The target is a Microcystis protein annotated as a transposase IS204/IS1001/IS1096/IS1165 zinc-finger domain-containing protein.

Target sequence: MDWHLDRLLKLPDMTVVKVQEIEGLIFLSLESLKEGIICPHCGNYTEDVHQRREVLVRDLSICGGGVYLKVPRRQFICSECGRYTTEELEGMVFKRHHTERYEEYVYGRVVATTVKQVSREEQLKEDEIQAIFEAVSEEKNQKN

Starting minibinder sequence: DRDEIERVYAQMALFYALIIMAMAEYAEENPGGEFTPEFIEQLRELLEELEELDEEYARLRAAQ

This is the structural model for those sequences.
């Protein structure tokens, strides 16, 4: 039985294969458990990777030390329609370079304290903390 | 209730920290840092505990 580390990060199609510690920061290298995607333009499955790049994404911290994920992000070409698609990965907020669970954590800290205090704790600018709070608040309102 | 949700979240944070610290120690002892199946198996019990807490957390959140 092969156990994967996808449950550690709550990223259902990713596993952790490597760890590095550099200057008190933890870097986890991820690998995808899926070989392909469903093309959103025509619905056909493709495994044809056109480009691969590594994106750095912040996750939950440990003992005041930052934890970062090295996420392989792939662009596929569909053999049926010829269009390119960059895979979307669950649990990621690529625009802000955070995992979703990190942003949920930040939201909870803002509720318990203030934007200014969380900005100091997480070493992020107040406007970024505010943006996270507003985005997560909007998601929670959709559930109500 | 809210106290129980916070307790479960704190336990999840504890097990997450234990796993990450074990990985950091592994990296110091194993140049290159690539995980072996044997190391992943050693973490299995901690991962199972984290999964159980995650399921409990989800149940408690859904009840609110």
């Amino acid at each position: 039985m092969d156990w994967h580390l996808d449950r550690l990060l709550k990223l259902p199609d990713m596993t952790v294969v490597k760890v590095q510690e550099i200057e008190g920061l933890i870097f986890l290298s991820l690998e995808s458990l899926k070989e392909g995607i469903i093309c959103p333009h025509c619905g056909n499955y493709t495994e044809d990777v056109h480009q691969r790049r590594e994106v750095l994404v912040r996750d939950l911290s440990i003992c005041g030390g930052g934890v970062y994920l090295k996420v392989p992000r792939r662009q596929f070409i569909c053999s049926e329609c010829g269009r390119y698609t960059t895979e979307e990965l669950e649990g990621m907020v690529f625009k802000r370079h955070h995992t979703e669970r990190y942003e949920e954590y930040v939201y909870g800290r803002v509720v318990a304290t203030t934007v200014k205090q969380v900005s100091r704790e997480e070493q992020l600018k107040e406007d970024e903390i505010q943006a996270i709070f507003e985005a997560v608040s909007e998601e929670k309102n959709q559930k109500n | 209730d809210r106290d129980e949700i916070e307790r479960v979240y704190a336990q999840m944070a504890l097990f997450y920290a234990l796993i990450i610290m074990a990985m950091a120690e592994y990296a110091e002892e194993n140049p290159g840092g690539e995980f072996t199946p044997e190391f992943i198996e050693q973490l299995r019990e901690l991962l199972e505990e984290l999964e159980e807490l995650d399921e409990e957390y989800a149940r408690l959140r859904a009840a609110q």

Every structure and effect described here comes from computational prediction, with nothing measured in the lab.

## Design 1: F35K+L47A+L50Y

Binder F35 lies in a loop, and L47 and L50 in helix 2. Their contacts are unknown because the model cannot place the starting binder reliably. F35K+L47A+L50Y appears to leave predicted binding worse. The variant's placement is just as uncertain, so the start remains the parent sequence.

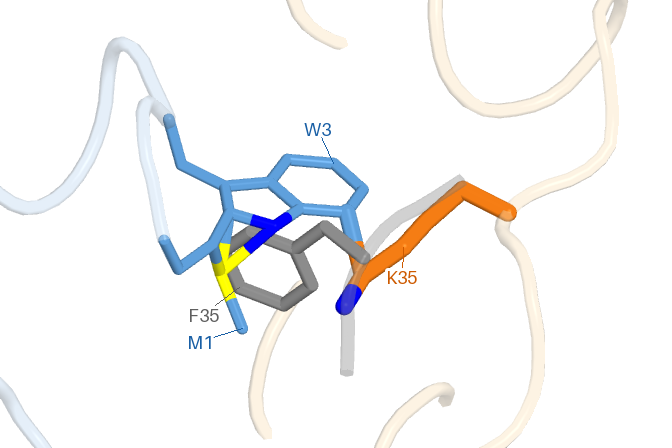
F35K near target M1 and W3, with the old binder laid onto the new pose (old side chain gray, new one orange, target residues blue). The close-ups each come from a single predicted structure, whose polar contacts are dashed; the discussion ignores those that don't recur across predictions.

## Design 2: I19H+G32K+L47F

These swaps fall in helix 1, the loop and helix 2, again without known contacts. I19H+G32K+L47F is predicted to be unfavorable for binding. No dependable interface emerges to explain why.

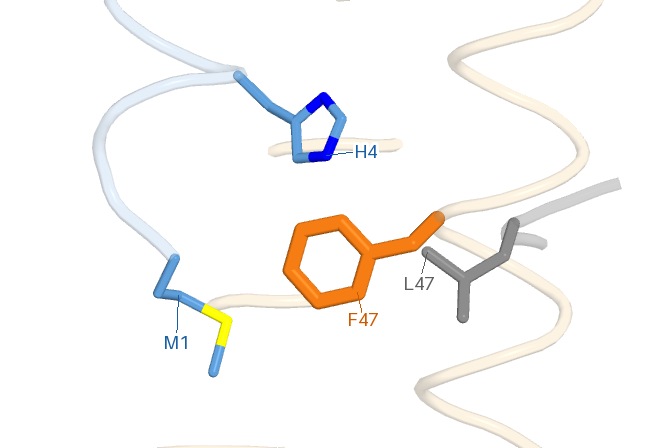
L47F near target M1 and H4, with the old binder laid onto the new pose.

## Design 3: A27R+L47P+D54N

Binder A27 is in helix 1, and L47 and D54 in helix 2, none with established partners. With A27R+L47P+D54N, the modelled association seems to deteriorate. Proline often disrupts helices, but the pose remains unresolved and no single swap can be blamed.

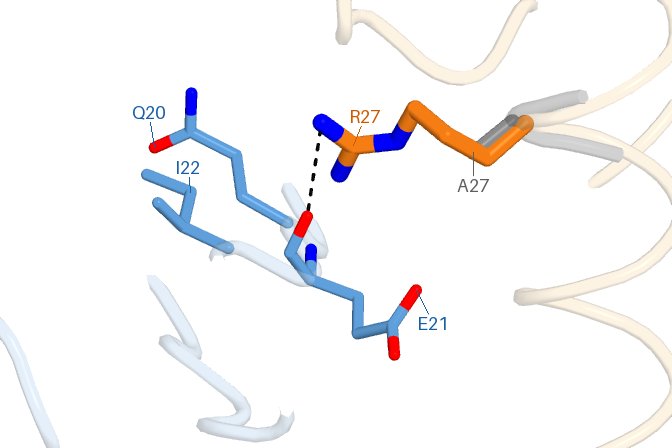
A27R near target Q20, E21 and I22, with the old binder laid onto the new pose.

## Design 4: I20W+I40W+D54Q

Binder I20 in helix 1 and I40 and D54 in helix 2 also lack defined contacts. Incorporating I20W+I40W+D54Q is expected to reduce affinity. Even with the bulky tryptophans, the binder finds no convincing position.

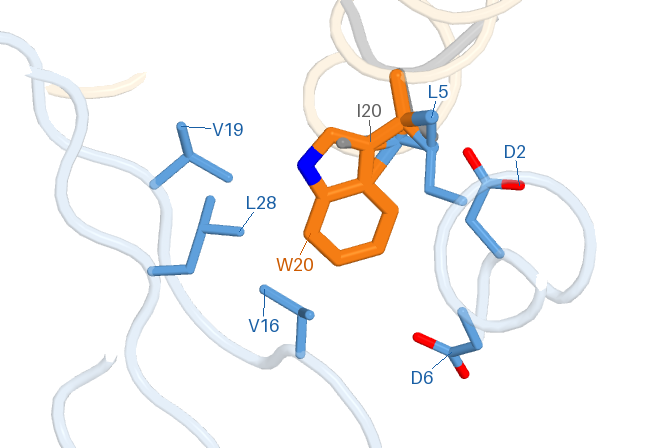
I20W near target L5, V16, V19 and L28, with the old binder laid onto the new pose.

## Design 5: R2Q+L50F+D54Y

Binder R2 sits early in helix 1, and L50 and D54 a turn apart in helix 2, with no known partners. In this model, R2Q+L50F+D54Y appears to leave the binder far better at binding, and it becomes the parent sequence.

A clear interface forms: binder Q2 meets target A112, F50 rests against target L8, and Y54 lies along target K10 and R101. Aromatic rings plausibly suit both leucine and the long carbon stems of lysine and arginine, though the three swaps share the credit.

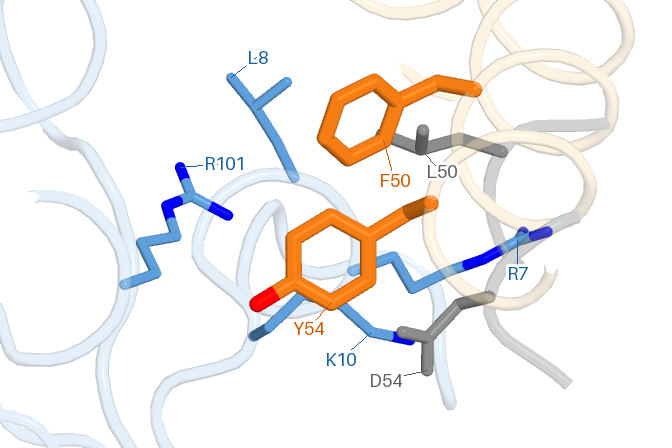
D54Y and L50F with target R7, L8, K10 and R101.

## Design 6: R44H+E51Q+R61Y

In helix 2, binder R44 touches target W3 and R61 touches target G108, while E51 forms salt bridges with target R7 and K10. R44H+E51Q+R61Y is predicted to be highly unfavorable for binding. The pose becomes unreliable. Losing E51's negative charge is a plausible cause, but it is not tested alone.

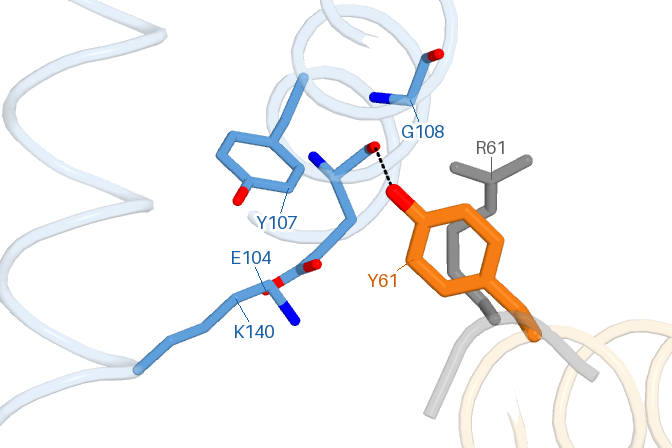
R61Y with target E104, Y107, G108 and K140.

## Design 7: A27S

Binder A27, in helix 1, only grazes target V19. With A27S, the modelled association seems to improve, and the swap joins the parent sequence.

Serine sits against V19 and hydrogen bonds to its backbone. Binder A24 also gains contact with V19, while F35 loses it. A small hydroxyl probably suits the exposed backbone of this target strand.

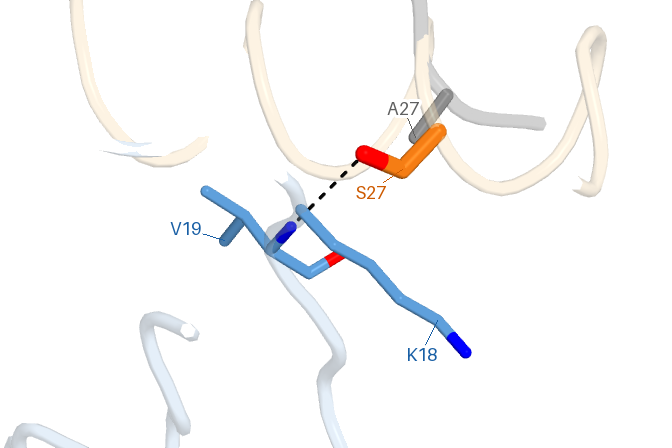
A27S with target K18 and V19.

## Design 8: F35H+E41D+F50A

The binder's loop residue F35 covers target L5, V16, V17 and K18. In helix 2, E41 brushes target M1 and F50 contacts target L8. Incorporating F35H+E41D+F50A is expected to reduce affinity sharply. The model no longer settles on an interface, perhaps because both phenylalanines were burying nonpolar surface.

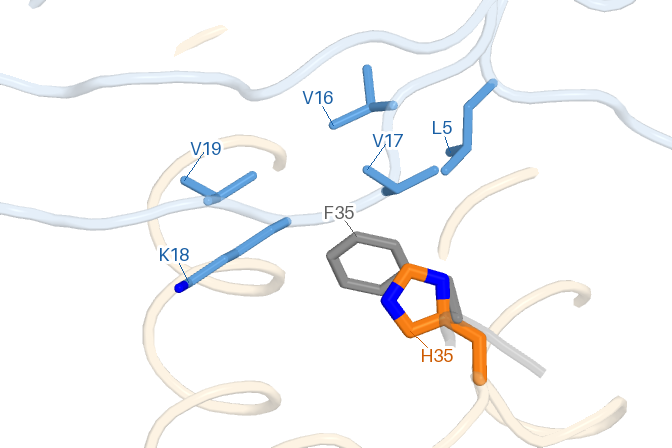
F35H with target L5, V16, V17 and K18, the variant laid onto the earlier design's pose.

## Design 9: R44F

Binder R44 leans on target W3 from helix 2. In this model, R44F appears to leave binding no better or worse, and the parent sequence stays. The phenylalanine meets target H4 instead, and binder I40 also shifts from W3 to H4, suggesting an even trade.

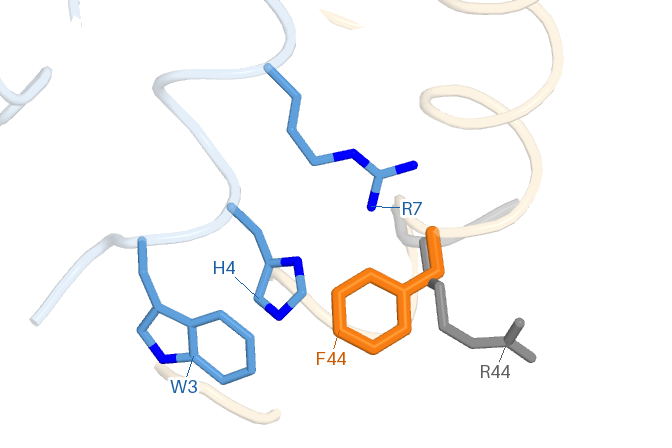
R44F with target W3, H4 and R7.

## Design 10: Y9M

Binder Y9, in helix 1, lies against target Y105. Y9M is predicted to be strongly unfavorable for binding.

Methionine still reaches Y105 and adds target R109, while binder E55 loses a salt bridge to target K10. These changes do not clearly explain so large a drop. A flat, rigid ring may fit Y105 better than a flexible chain.

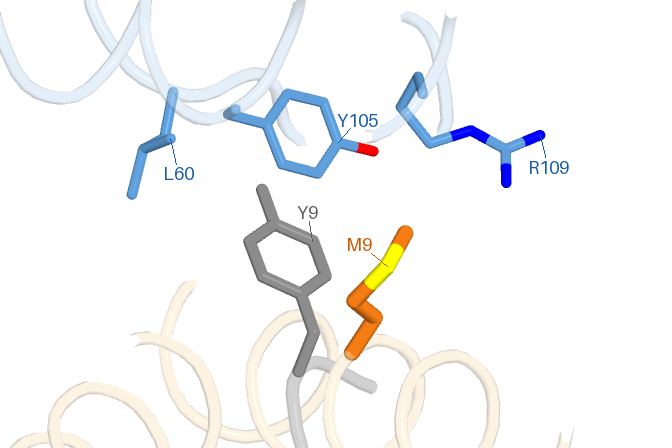
Y9M with target L60, Y105 and R109.

## Design 11: Y16M+S27I+F50M

Binder Y16, in helix 1, nestles among target L8, L60 and I62 and hydrogen bonds to D59 and the L60 backbone. Binder S27 bonds to the target's V19 backbone, and F50 touches target L8. With Y16M+S27I+F50M, the modelled association seems to deteriorate badly. No trustworthy pose remains, possibly because the swaps remove hydrogen-bonding hydroxyls and aromatic rings together.

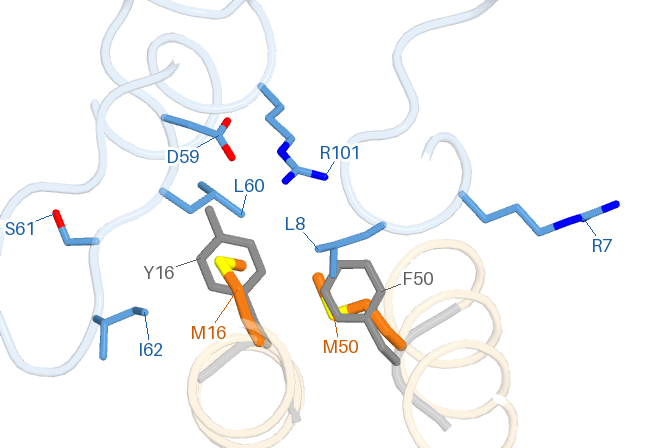
Y16M and F50M with target L8, D59, L60 and I62, the variant laid onto the earlier design's pose.

## Design 12: A24L

Binder A24 touches target V19 from helix 1. Incorporating A24L is not expected to alter affinity appreciably, so it is not kept.

Leucine extends to target Q20 and E21. Binder Y16 and I20 gain target V67, and M23 trades target V16 for L8. The leucine's new neighbors are polar and may offer it little.

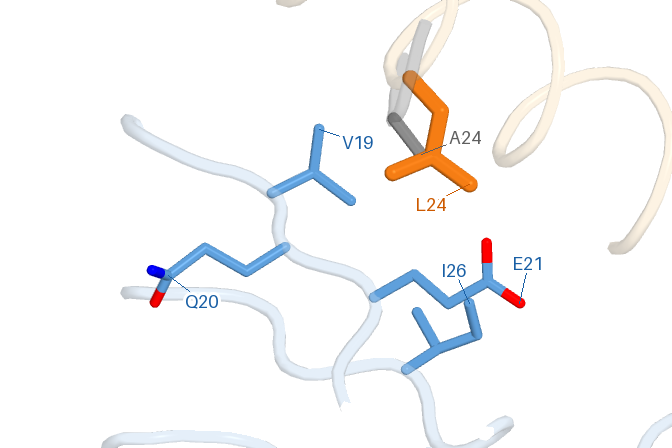
A24L with target V19, Q20, E21 and I26.

## Design 13: A13V+A17G+E48D

In helix 1, binder A13 has no consistent partner and A17 contacts target I62. In helix 2, E48 skims target W3. In this model, A13V+A17G+E48D appears to leave the binder better at binding, and all three enter the parent sequence.

Binder D48 forms a salt bridge with target R7, which L47 now touches too. Binder V13 grazes target S61 and I62, and G17 just reaches I62. Binder Y16 and I20 gain target V67, but Y16 loses its L60 backbone bond, I20 loses I62, and R44 loses W3. The new charge pair may help, although no swap is isolated.

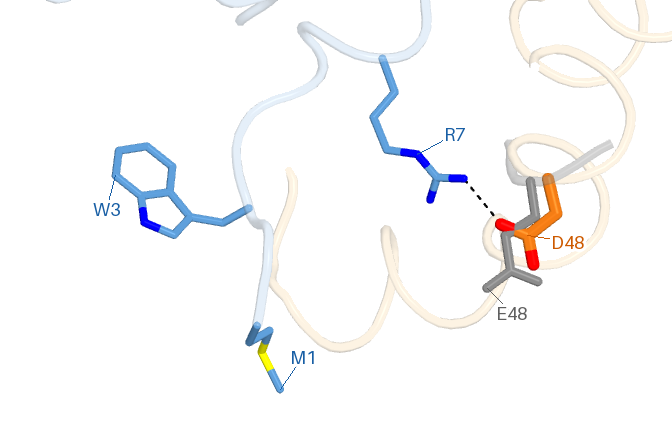
E48D with target M1, W3 and R7.

## Design 14: F35L+E51W+R61Y

Binder F35 spans target V16, V17 and K18, E51 pairs with target R7 and K10, and R61 lightly touches target E104, Y107 and G108. F35L+E51W+R61Y is predicted to be very unfavorable for binding. The placement turns uncertain. As in design 6, E51 loses its charge, but both designs also carry R61Y, so the cause stays open.

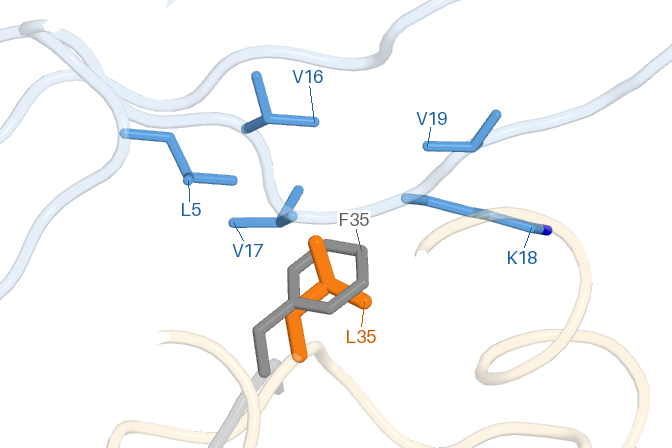
F35L with target L5, V16, V17, K18 and V19.

## Design 15: M23L

From helix 1, binder M23 contacts target L5, V16 and V19. With M23L, the modelled association seems to hold, and the parent sequence is unchanged. Leucine keeps L5 and V19 but misses V16, while binder E55 gains a salt bridge to target K10. Either medium-sized nonpolar side chain apparently fits.

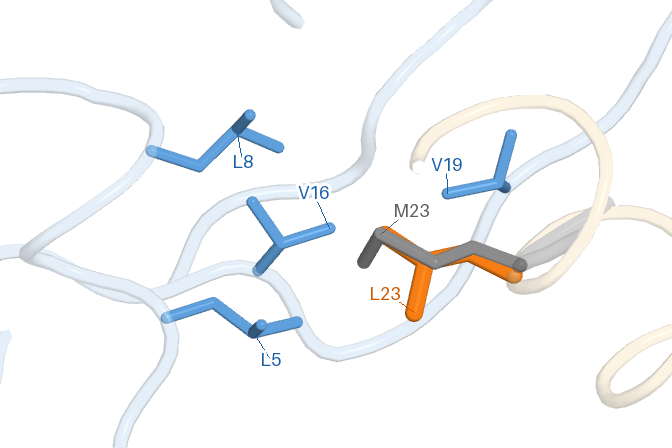
M23L with target L5, L8, V16 and V19.

## Design 16: E6N+R44S+A58G

Binder E6, in helix 1, forms a salt bridge with target R109. In helix 2, R44 grazes target R7 and A58 has no regular partner. Incorporating E6N+R44S+A58G is expected to leave affinity about the same, and the swaps are not kept.

Binder N6 only brushes R109, S44 still grazes R7, and G58 stays clear. The lost salt bridge seems dispensable, unless the other swaps compensate.

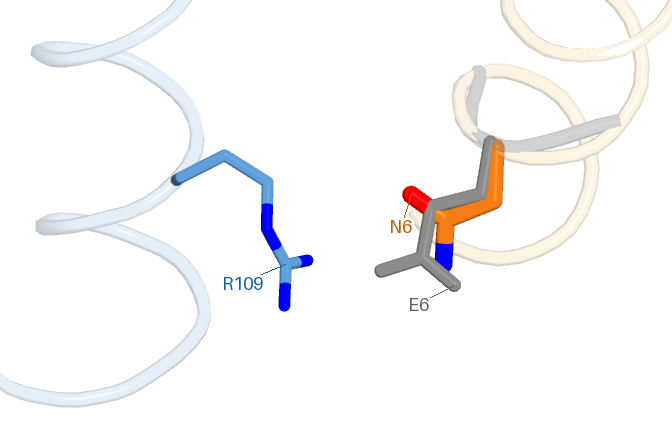
E6N with target R109.

## Design 17: Y16M+M23W+I40W

Binder Y16 contacts target L8, L60, I62 and V67 and hydrogen bonds to D59. Binder M23 touches target L5, V16 and V19, and I40 meets target W3 and L5. In this model, Y16M+M23W+I40W appears to leave binding far worse.

Binder M16 loses D59 and V67, W23 spreads onto target V17 and K18, and W40 trades L5 for target H4. Binder I20 moves from V67 to target L8, S27 loses its V19 hydrogen bond, and F35 loses V16. The tryptophans may crowd the interface, and the missing tyrosine may add to the cost.

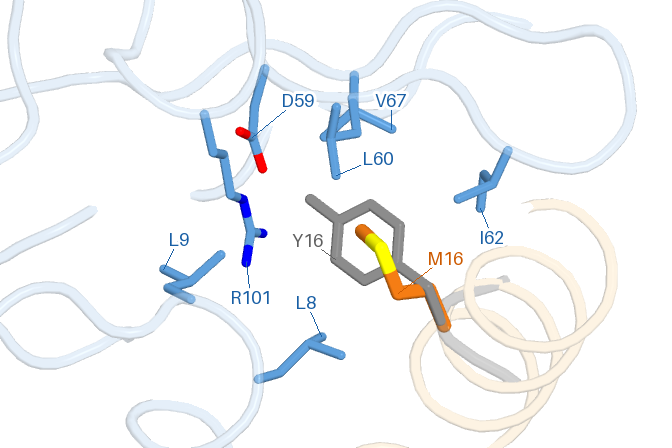
Y16M with target L8, D59, L60, I62 and V67.

## What this target wants

Design 13 is the best overall, with predicted binding far better than the start. It carries R2Q+A13V+A17G+A27S+E48D+L50F+D54Y.

Final sequence: DQDEIERVYAQMVLFYGLIIMAMAEYSEENPGGEFTPEFIEQLRELLDEFEELYEEYARLRAAQ

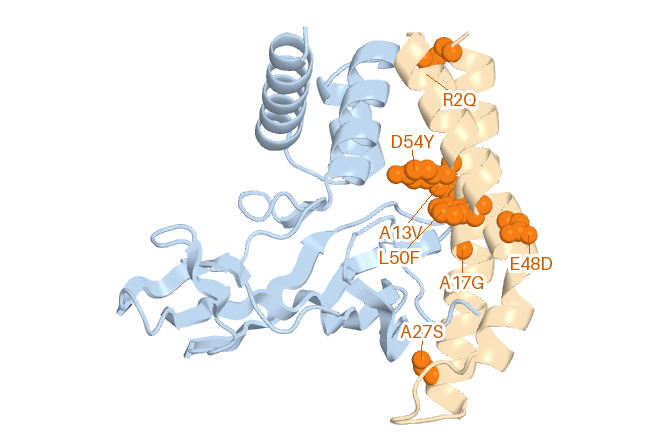
The final complex, with the target pale blue, the binder pale orange and side chains that differ from the start as orange spheres.

The predictions favor nonpolar coverage of target L5, L8, V16, V19 and V67, supplied by binder Y16, I19, I20, M23, F35, I40, L47 and F50. They favor acidic side chains at binder 48 and 51 facing target R7 and K10, with Y54 lying along K10 and R101.

Single swaps give the firmest evidence: tyrosine over methionine at binder 9, against target Y105, and serine over alanine at 27, beside the target's V19 backbone. Binder positions 23 and 24 tolerate leucine, and 44 accepts varied side chains.

The combined swaps suggest, less directly, avoiding the loss of rings at binder 16, 35 and 50, of the charge at 51, or of Y16's hydrogen bond to target D59. They also argue against tryptophans at 23 and 40 together.